Mutating a minibinder against an Actinomycetota N-acetyltransferase

An arginine on one of the target's loops stood out at this site, with three binder aspartates gathered around it. The target was an N-acetyltransferase from Actinomycetota, possibly a single domain of it, and the binder was a 72-residue helical miniprotein. All structures and outcomes described here were predicted by computer, and none was measured in an experiment.

Target sequence: MSDQAFVPDDFTVPSHLATPRFRLEPLGPQHNAADHAAWTGSIEHIRATPGFRDRKWPPADGMTLEANLADLERHADDFGRRRGFTYTVLDPATGDVIGCVYIYPSRRTDHDAAVSSWVRADRAELDVPVYEAVTAWLSTHWPFGSITYHPR

Starting binder: GEIAVVDVIREIEFFVLEIVMRIRRLLRKAEDYRDNNGDNSPFADRIIRILRRILKILDKILDKLDDLRGWQ

Predicted complex (target, then binder):
Amino acid sequence: MSDQAFVPDDFTVPSHLATPRFRLEPLGPQHNAADHAAWTGSIEHIRATPGFRDRKWPPADGMTLEANLADLERHADDFGRRRGFTYTVLDPATGDVIGCVYIYPSRRTDHDAAVSSWVRADRAELDVPVYEAVTAWLSTHWPFGSITYHPR
Amino acid sequence: GEIAVVDVIREIEFFVLEIVMRIRRLLRKAEDYRDNNGDNSPFADRIIRILRRILKILDKILDKLDDLRGWQ
């Protein structure tokens, strides 16, 4: 029964990760407009990002704010139900959305989690720093012994 | 409405993912048995092949669910 849980029942899911150049907080409906603007302005860049090349999202034509809100609400619901953990990546000075990090059960390997992330095109220099910070964070503050996260 | 349909698709996806996790654990147990009992363990070999085939089918189901609506 508990052996099918994504994380142990006694695990306290981190509420944030802070670095000098970016911070992560749980993705929720309050981020919708900024999140939508960030990825719709960067569709080709995100499609070229490791881990996104074989995915249906982001669609070339974008999506409505209403459809994006539904996706963010689903991520927030997954988070509350401890079945997947999505964090928005924010500029610490401005609060602008830089990108997103998705932490979900591994589908195709026996690793504990599969992780993906993107940054918006005009902040592409942060892609490697986000990858490195998240990798370190997952190894030190999370209960995963193994992860799949496309290397940078 | 359409939001309710997307929610049902997501619930099916997590149900399938739970099955995938259980099958992988069973596969690990069968592989451990085979490794502890030598290469000539045809019952364990058959079980391993069946579990791997089930995993391939489940992956195809997840692909088709993802095709219904790409989501963030």

That arginine was the target's Arg107, and it faced the binder's second helix. The binder's first helix ran past target Arg74, Asp78, Arg81 and Arg83, while its tail reached toward target Trp57 and Tyr102. Each mutant was built on the working design, meaning the best one so far, and compared with it.

V6Y+R10Q+R24D ranked far lower than the starting design. In the first helix, Val6 and Arg10 had rested against target Arg74, with Arg10 also forming a salt bridge to Asp78. Binder Arg24 had hydrogen bonded to the target backbone at Arg107 and Thr109. The mutant could not be placed reliably on the target. Losing two positive side chains near acidic target residues was a plausible cause, but no single mutation could be blamed.

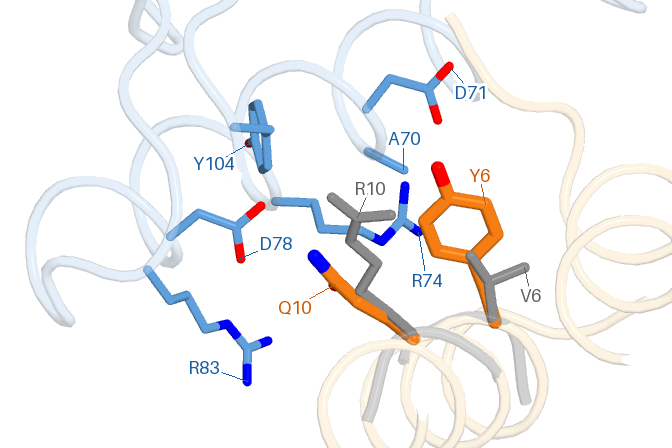
R10Q and V6Y laid onto the earlier pose near target Arg74 and Asp78, with old side chains gray, new ones orange and target residues blue. These views use one predicted model apiece and draw its polar contacts as dashes; the discussion ignores those that don't recur across predictions.

Q72H left predicted binding unchanged. The binder's terminal Gln72 had hydrogen bonded to target Asp35, Asn68 and Tyr102. Histidine kept the bonds to Asp35 and Tyr102, gave up Asn68, and added contact with Trp39, Leu72 and Cys100. Elsewhere, binder Asp59 let go of target Arg107. Gains and losses may have cancelled, and glutamine stayed.

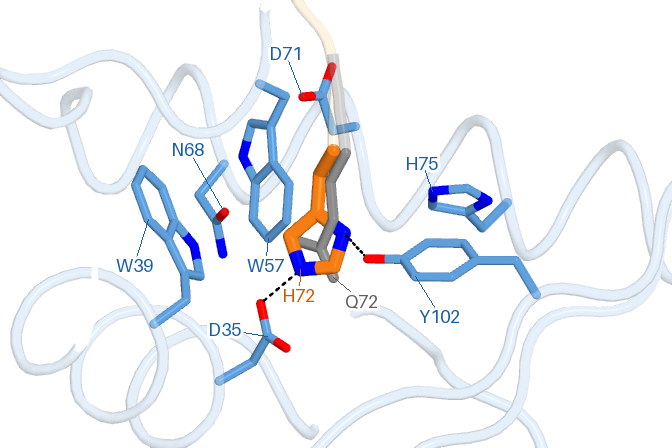
Q72H among target Asp35, Trp39, Trp57, Asn68 and Tyr102.

With Q72I, the ranking again stayed about level. Isoleucine has no side-chain hydrogen-bonding groups, and it made no lasting contact with the target. Binder Met21 and Arg25 picked up contacts with target Phe6 and Ala5, while binder Val6 left Arg74. The glutamine's network apparently mattered less than its appearance suggested, though the mutation was not kept.

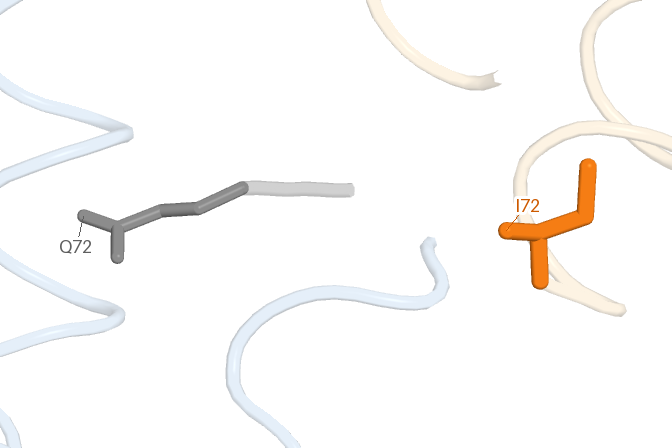
Q72I with the old binder laid onto the new pose, and no target residue close enough to draw.

D7I reduced predicted binding. Asp7 in the first helix had formed a salt bridge with target Arg74, whereas isoleucine found no stable partner. Binder Phe14 also lost its contact with target Tyr104. The likely lesson was that a hydrophobic side chain could not replace the negative charge facing this arginine.

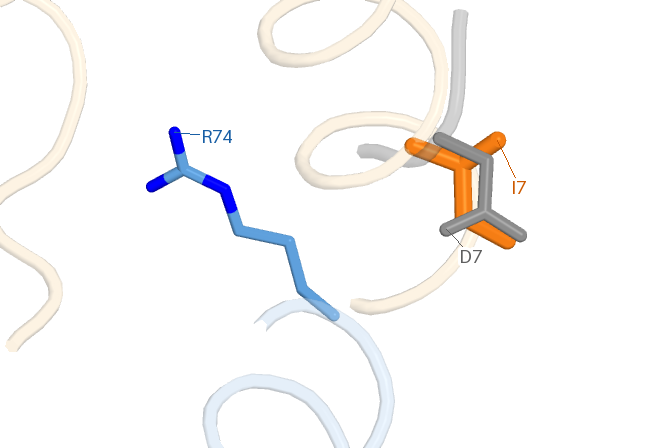
D7I beside target Arg74.

D66A ranked lower as well. Asp66, on the second helix, had been paired with target Arg107, and alanine made no consistent contact. The backbone hydrogen bond from binder Asp59 to that arginine also disappeared. A methyl group was probably too small to engage Arg107 from this position.

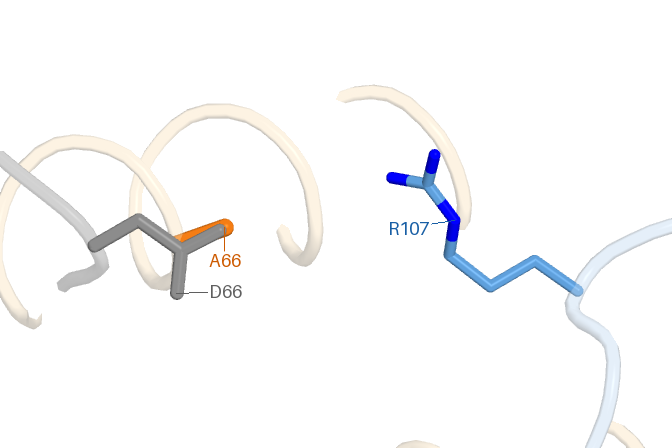
D66A beside target Arg107.

For D7T+L17R+R25K, predicted binding was reduced. Before the mutations, Asp7 had paired with target Arg74, Leu17 had lain against Arg107, and Arg25 had touched Asp3. Afterward there was no trustworthy pose to inspect. Removing the charge at binder position 7 fitted the D7I result, and a new arginine near target Arg107 could have been repelled, but these effects could not be separated.

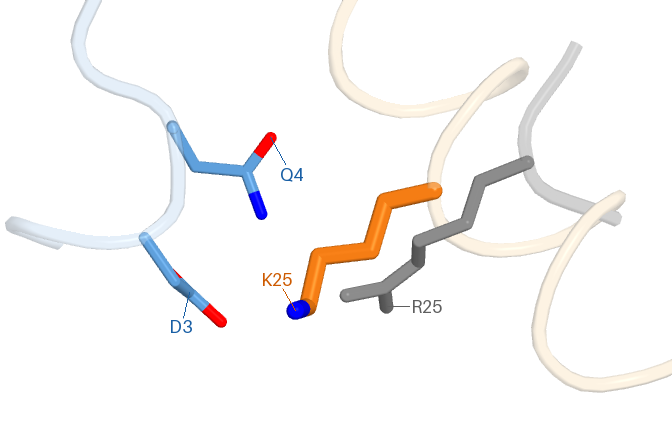
R25K near target Asp3 and Gln4.

E11V dropped the design far down the ranking. Glu11 in the first helix had bridged target Arg81 and Arg83, despite sitting close to the like charge of Asp77. With valine, the binder's placement became uncertain. Since this was a single mutation, it suggested that the glutamate was a major anchor, one that a short, uncharged side chain could not replace.

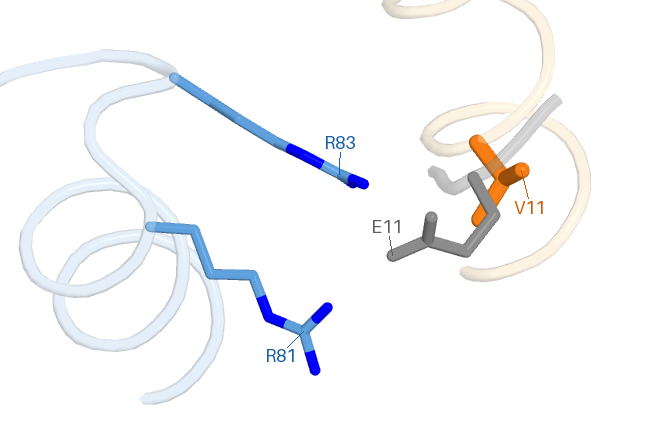
E11V facing target Arg81 and Arg83.

E11D also ranked lower, though less drastically. Aspartate kept the negative charge but was one methylene shorter, and it only grazed target Arg83, with neither salt bridge surviving. Taken with the valine result, this implied that the position needed both charge and reach. Glu11 remained.

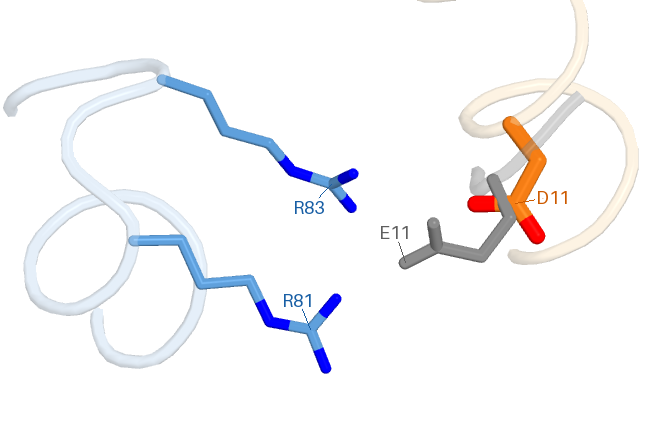
E11D facing target Arg81 and Arg83.

M21A made no real difference to predicted binding. Met21 in the first helix had leaned on target Gln4, and alanine still did. On the second helix, Asp67 gained a backbone hydrogen bond to target Lys56 and Asp59 lost one to Arg107. The methionine's length seemed to contribute little in this design, but there was no gain to carry forward.

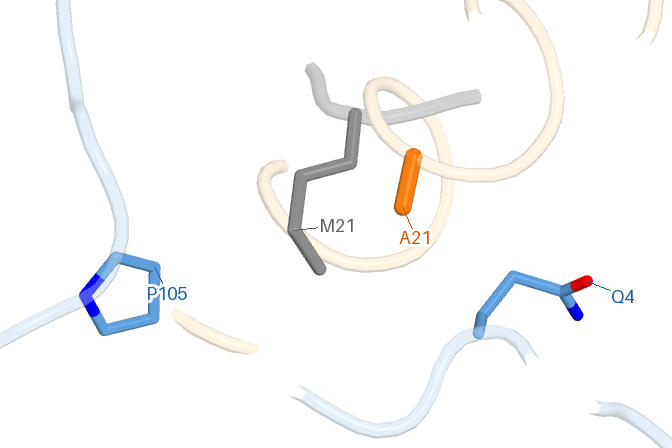
M21A near target Gln4 and Pro105.

R10H improved predicted binding and became the working design. Arg10 had touched target Arg74 and formed a salt bridge with Asp78. Histidine sat against both and hydrogen bonded to Asp78. Binder Ile3 gained contact with target Glu66, Glu13 with Arg107 and Phe14 with Pro105, while binder Arg25 lost Asp3 and Asp59 lost Arg107. A compact, mostly neutral ring may have suited this spot by keeping a bond to Asp78 without pressing a positive charge against Arg74. The earlier glutamine had come with other mutations, so it did not test that idea.

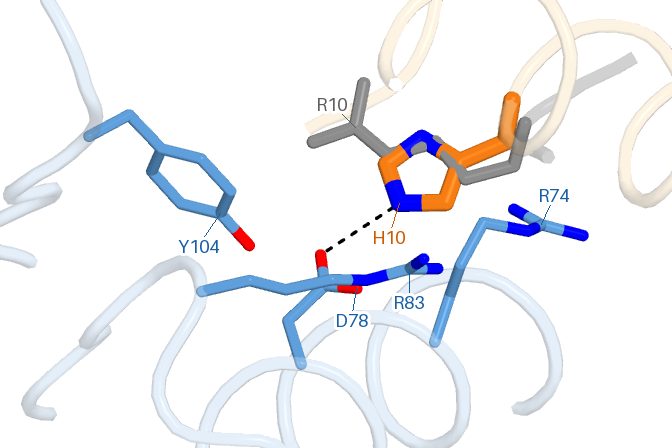
R10H among target Arg74, Asp78, Arg83 and Tyr104.

R28K ranked about the same as the new working design. Arg28 in the first helix had only brushed target Asp110, and lysine had no persistent contact. The salt bridge from binder Glu13 to target Arg107 vanished without evident cost. Both seemed peripheral to the interface, and Arg28 stayed.

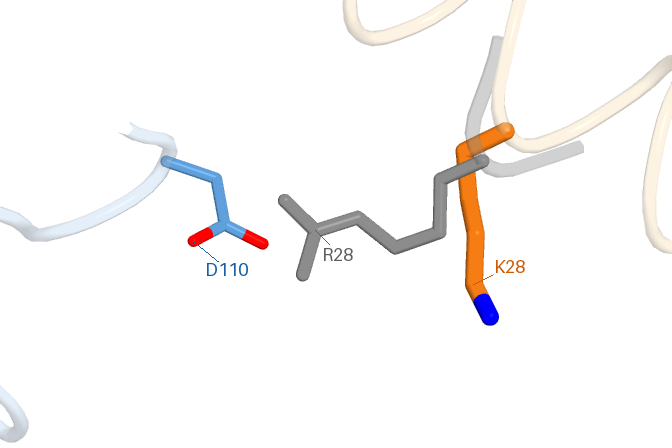
R28K near target Asp110.

E2R+D66F+G70T ranked higher, and all three mutations were carried forward. At the start of the first helix, Glu2 had made no regular contact, whereas arginine reached target Met63 and formed a salt bridge with Asp71. Phe66 traded the aspartate's salt bridge for packing against target Arg55 and Arg107. In the tail, Gly70 had barely met the target, and threonine settled against Lys56. Binder Val20 also gained target Thr109, and Met21 gained Phe6 and Pro105.

Aromatic rings often pack well against arginine, so phenylalanine may have supplied an interaction that alanine could not. A negative charge at binder position 66 was evidently dispensable in this combination, although none of the three mutations could be credited alone.

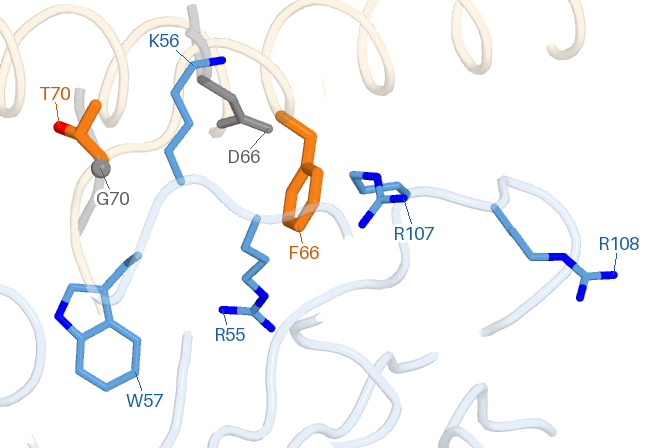
D66F and G70T near target Arg55, Lys56, Trp57, Arg107 and Arg108.

Q72H, tried on this updated design, left the ranking essentially where it was. Histidine again kept the hydrogen bonds to target Asp35 and Tyr102, lost the one to Asn68, and touched Trp39, Leu72 and Cys100. This time nothing was lost elsewhere, so the extra packing seemed at most to make up for the missing bond. Gln72 was retained.

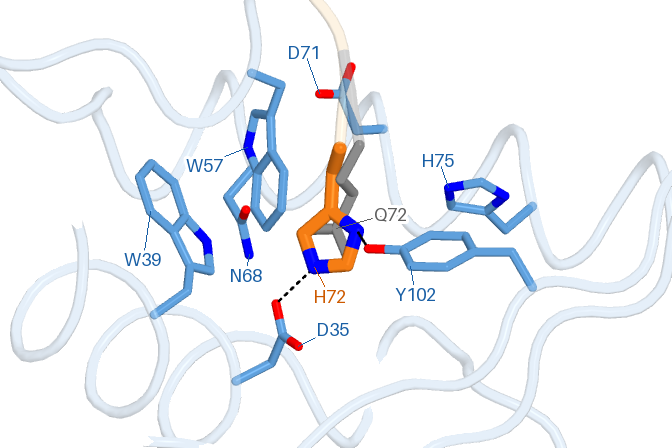
Q72H near target Asp35, Trp39, Asn68 and Tyr102.

Predicted binding improved with D59E, which joined the working design. By this stage Asp59 on the second helix was touching target Thr109 and hydrogen bonding to its side chain and backbone. Glutamate preserved all of that and also lay against Arg108, although it came near the negative Asp110. The extra methylene probably let it fit along this loop well enough to outweigh the repulsion.

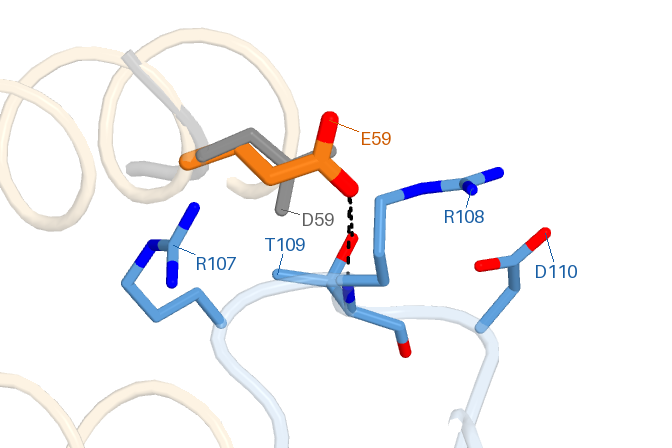
D59E alongside target Arg107, Arg108, Thr109 and Asp110.

S41D+W71D+Q72H produced no clear change in predicted binding. Binder loop position 41 stayed clear of the target with either residue. Binder Trp71 had by now only marginal contacts, and its replacement formed a salt bridge with target Arg74 while approaching the like charge of target Asp71. His72 bonded to target Asp35 and Tyr102 as before, and binder Glu11 lost its bridge to Arg81. These effects may have offset each other, and the set was not adopted.

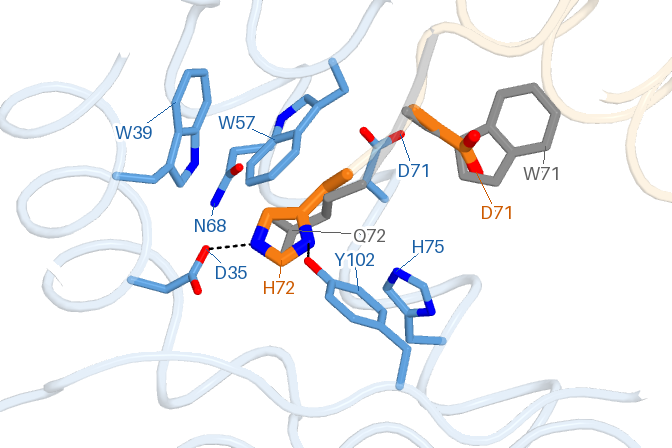
Q72H and W71D near target Trp57, Asp71, His75 and Tyr102.

Q72H alone ranked level with the working design once more. Histidine held on to target Asp35 and Tyr102 and exchanged the Asn68 bond for contacts including Leu72 and Cys100, while binder Arg2 gained a contact with target Ala67. The additional contacts brought no predicted advantage, so glutamine stayed.

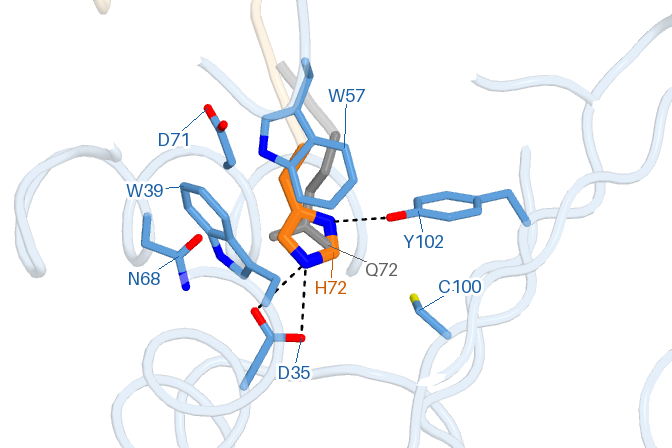
Q72H near target Asp35, Trp57, Asn68, Cys100 and Tyr102.

The best design overall was therefore E2R+R10H+D59E+D66F+G70T. It ranked far higher than the start, and its interface was predicted with confidence.

Final binder: GRIAVVDVIHEIEFFVLEIVMRIRRLLRKAEDYRDNNGDNSPFADRIIRILRRILKILEKILDKLFDLRTWQ

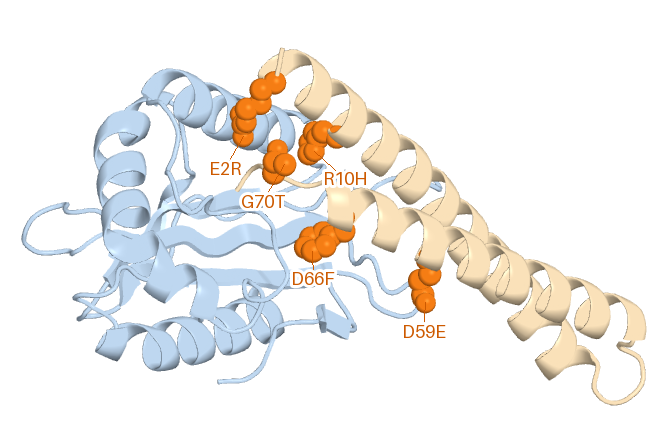
The final complex, with the target pale blue, the binder pale orange and side chains that differ from the start as orange spheres.

On the first helix, the predictions favored acidic side chains opposite the target's arginines: Asp7 for Arg74 and, above all, a full-length Glu11 for Arg81 and Arg83. Between them, histidine was preferred to arginine at binder position 10, where it met both target Arg74 and Asp78. Binder Phe14, Leu17 and Met21 provided nonpolar contact around target Pro105, and Arg24 held the target's backbone at Thr109 and His111 and paired with Asp112, though those final contacts were not individually tested.

On the second helix, the predictions favored glutamate at position 59, along target Arg108 and Thr109, and a side chain at position 66 able to engage Arg107. Phenylalanine there was supported as part of a set with binder Arg2, facing target Asp71, and Thr70, against target Lys56. The changes to avoid were removing the charge at binder position 7, shortening or neutralizing Glu11, and trimming position 66 to alanine. The substitutions tried at binder positions 21, 28 and 72 made little predicted difference, even when they added contacts.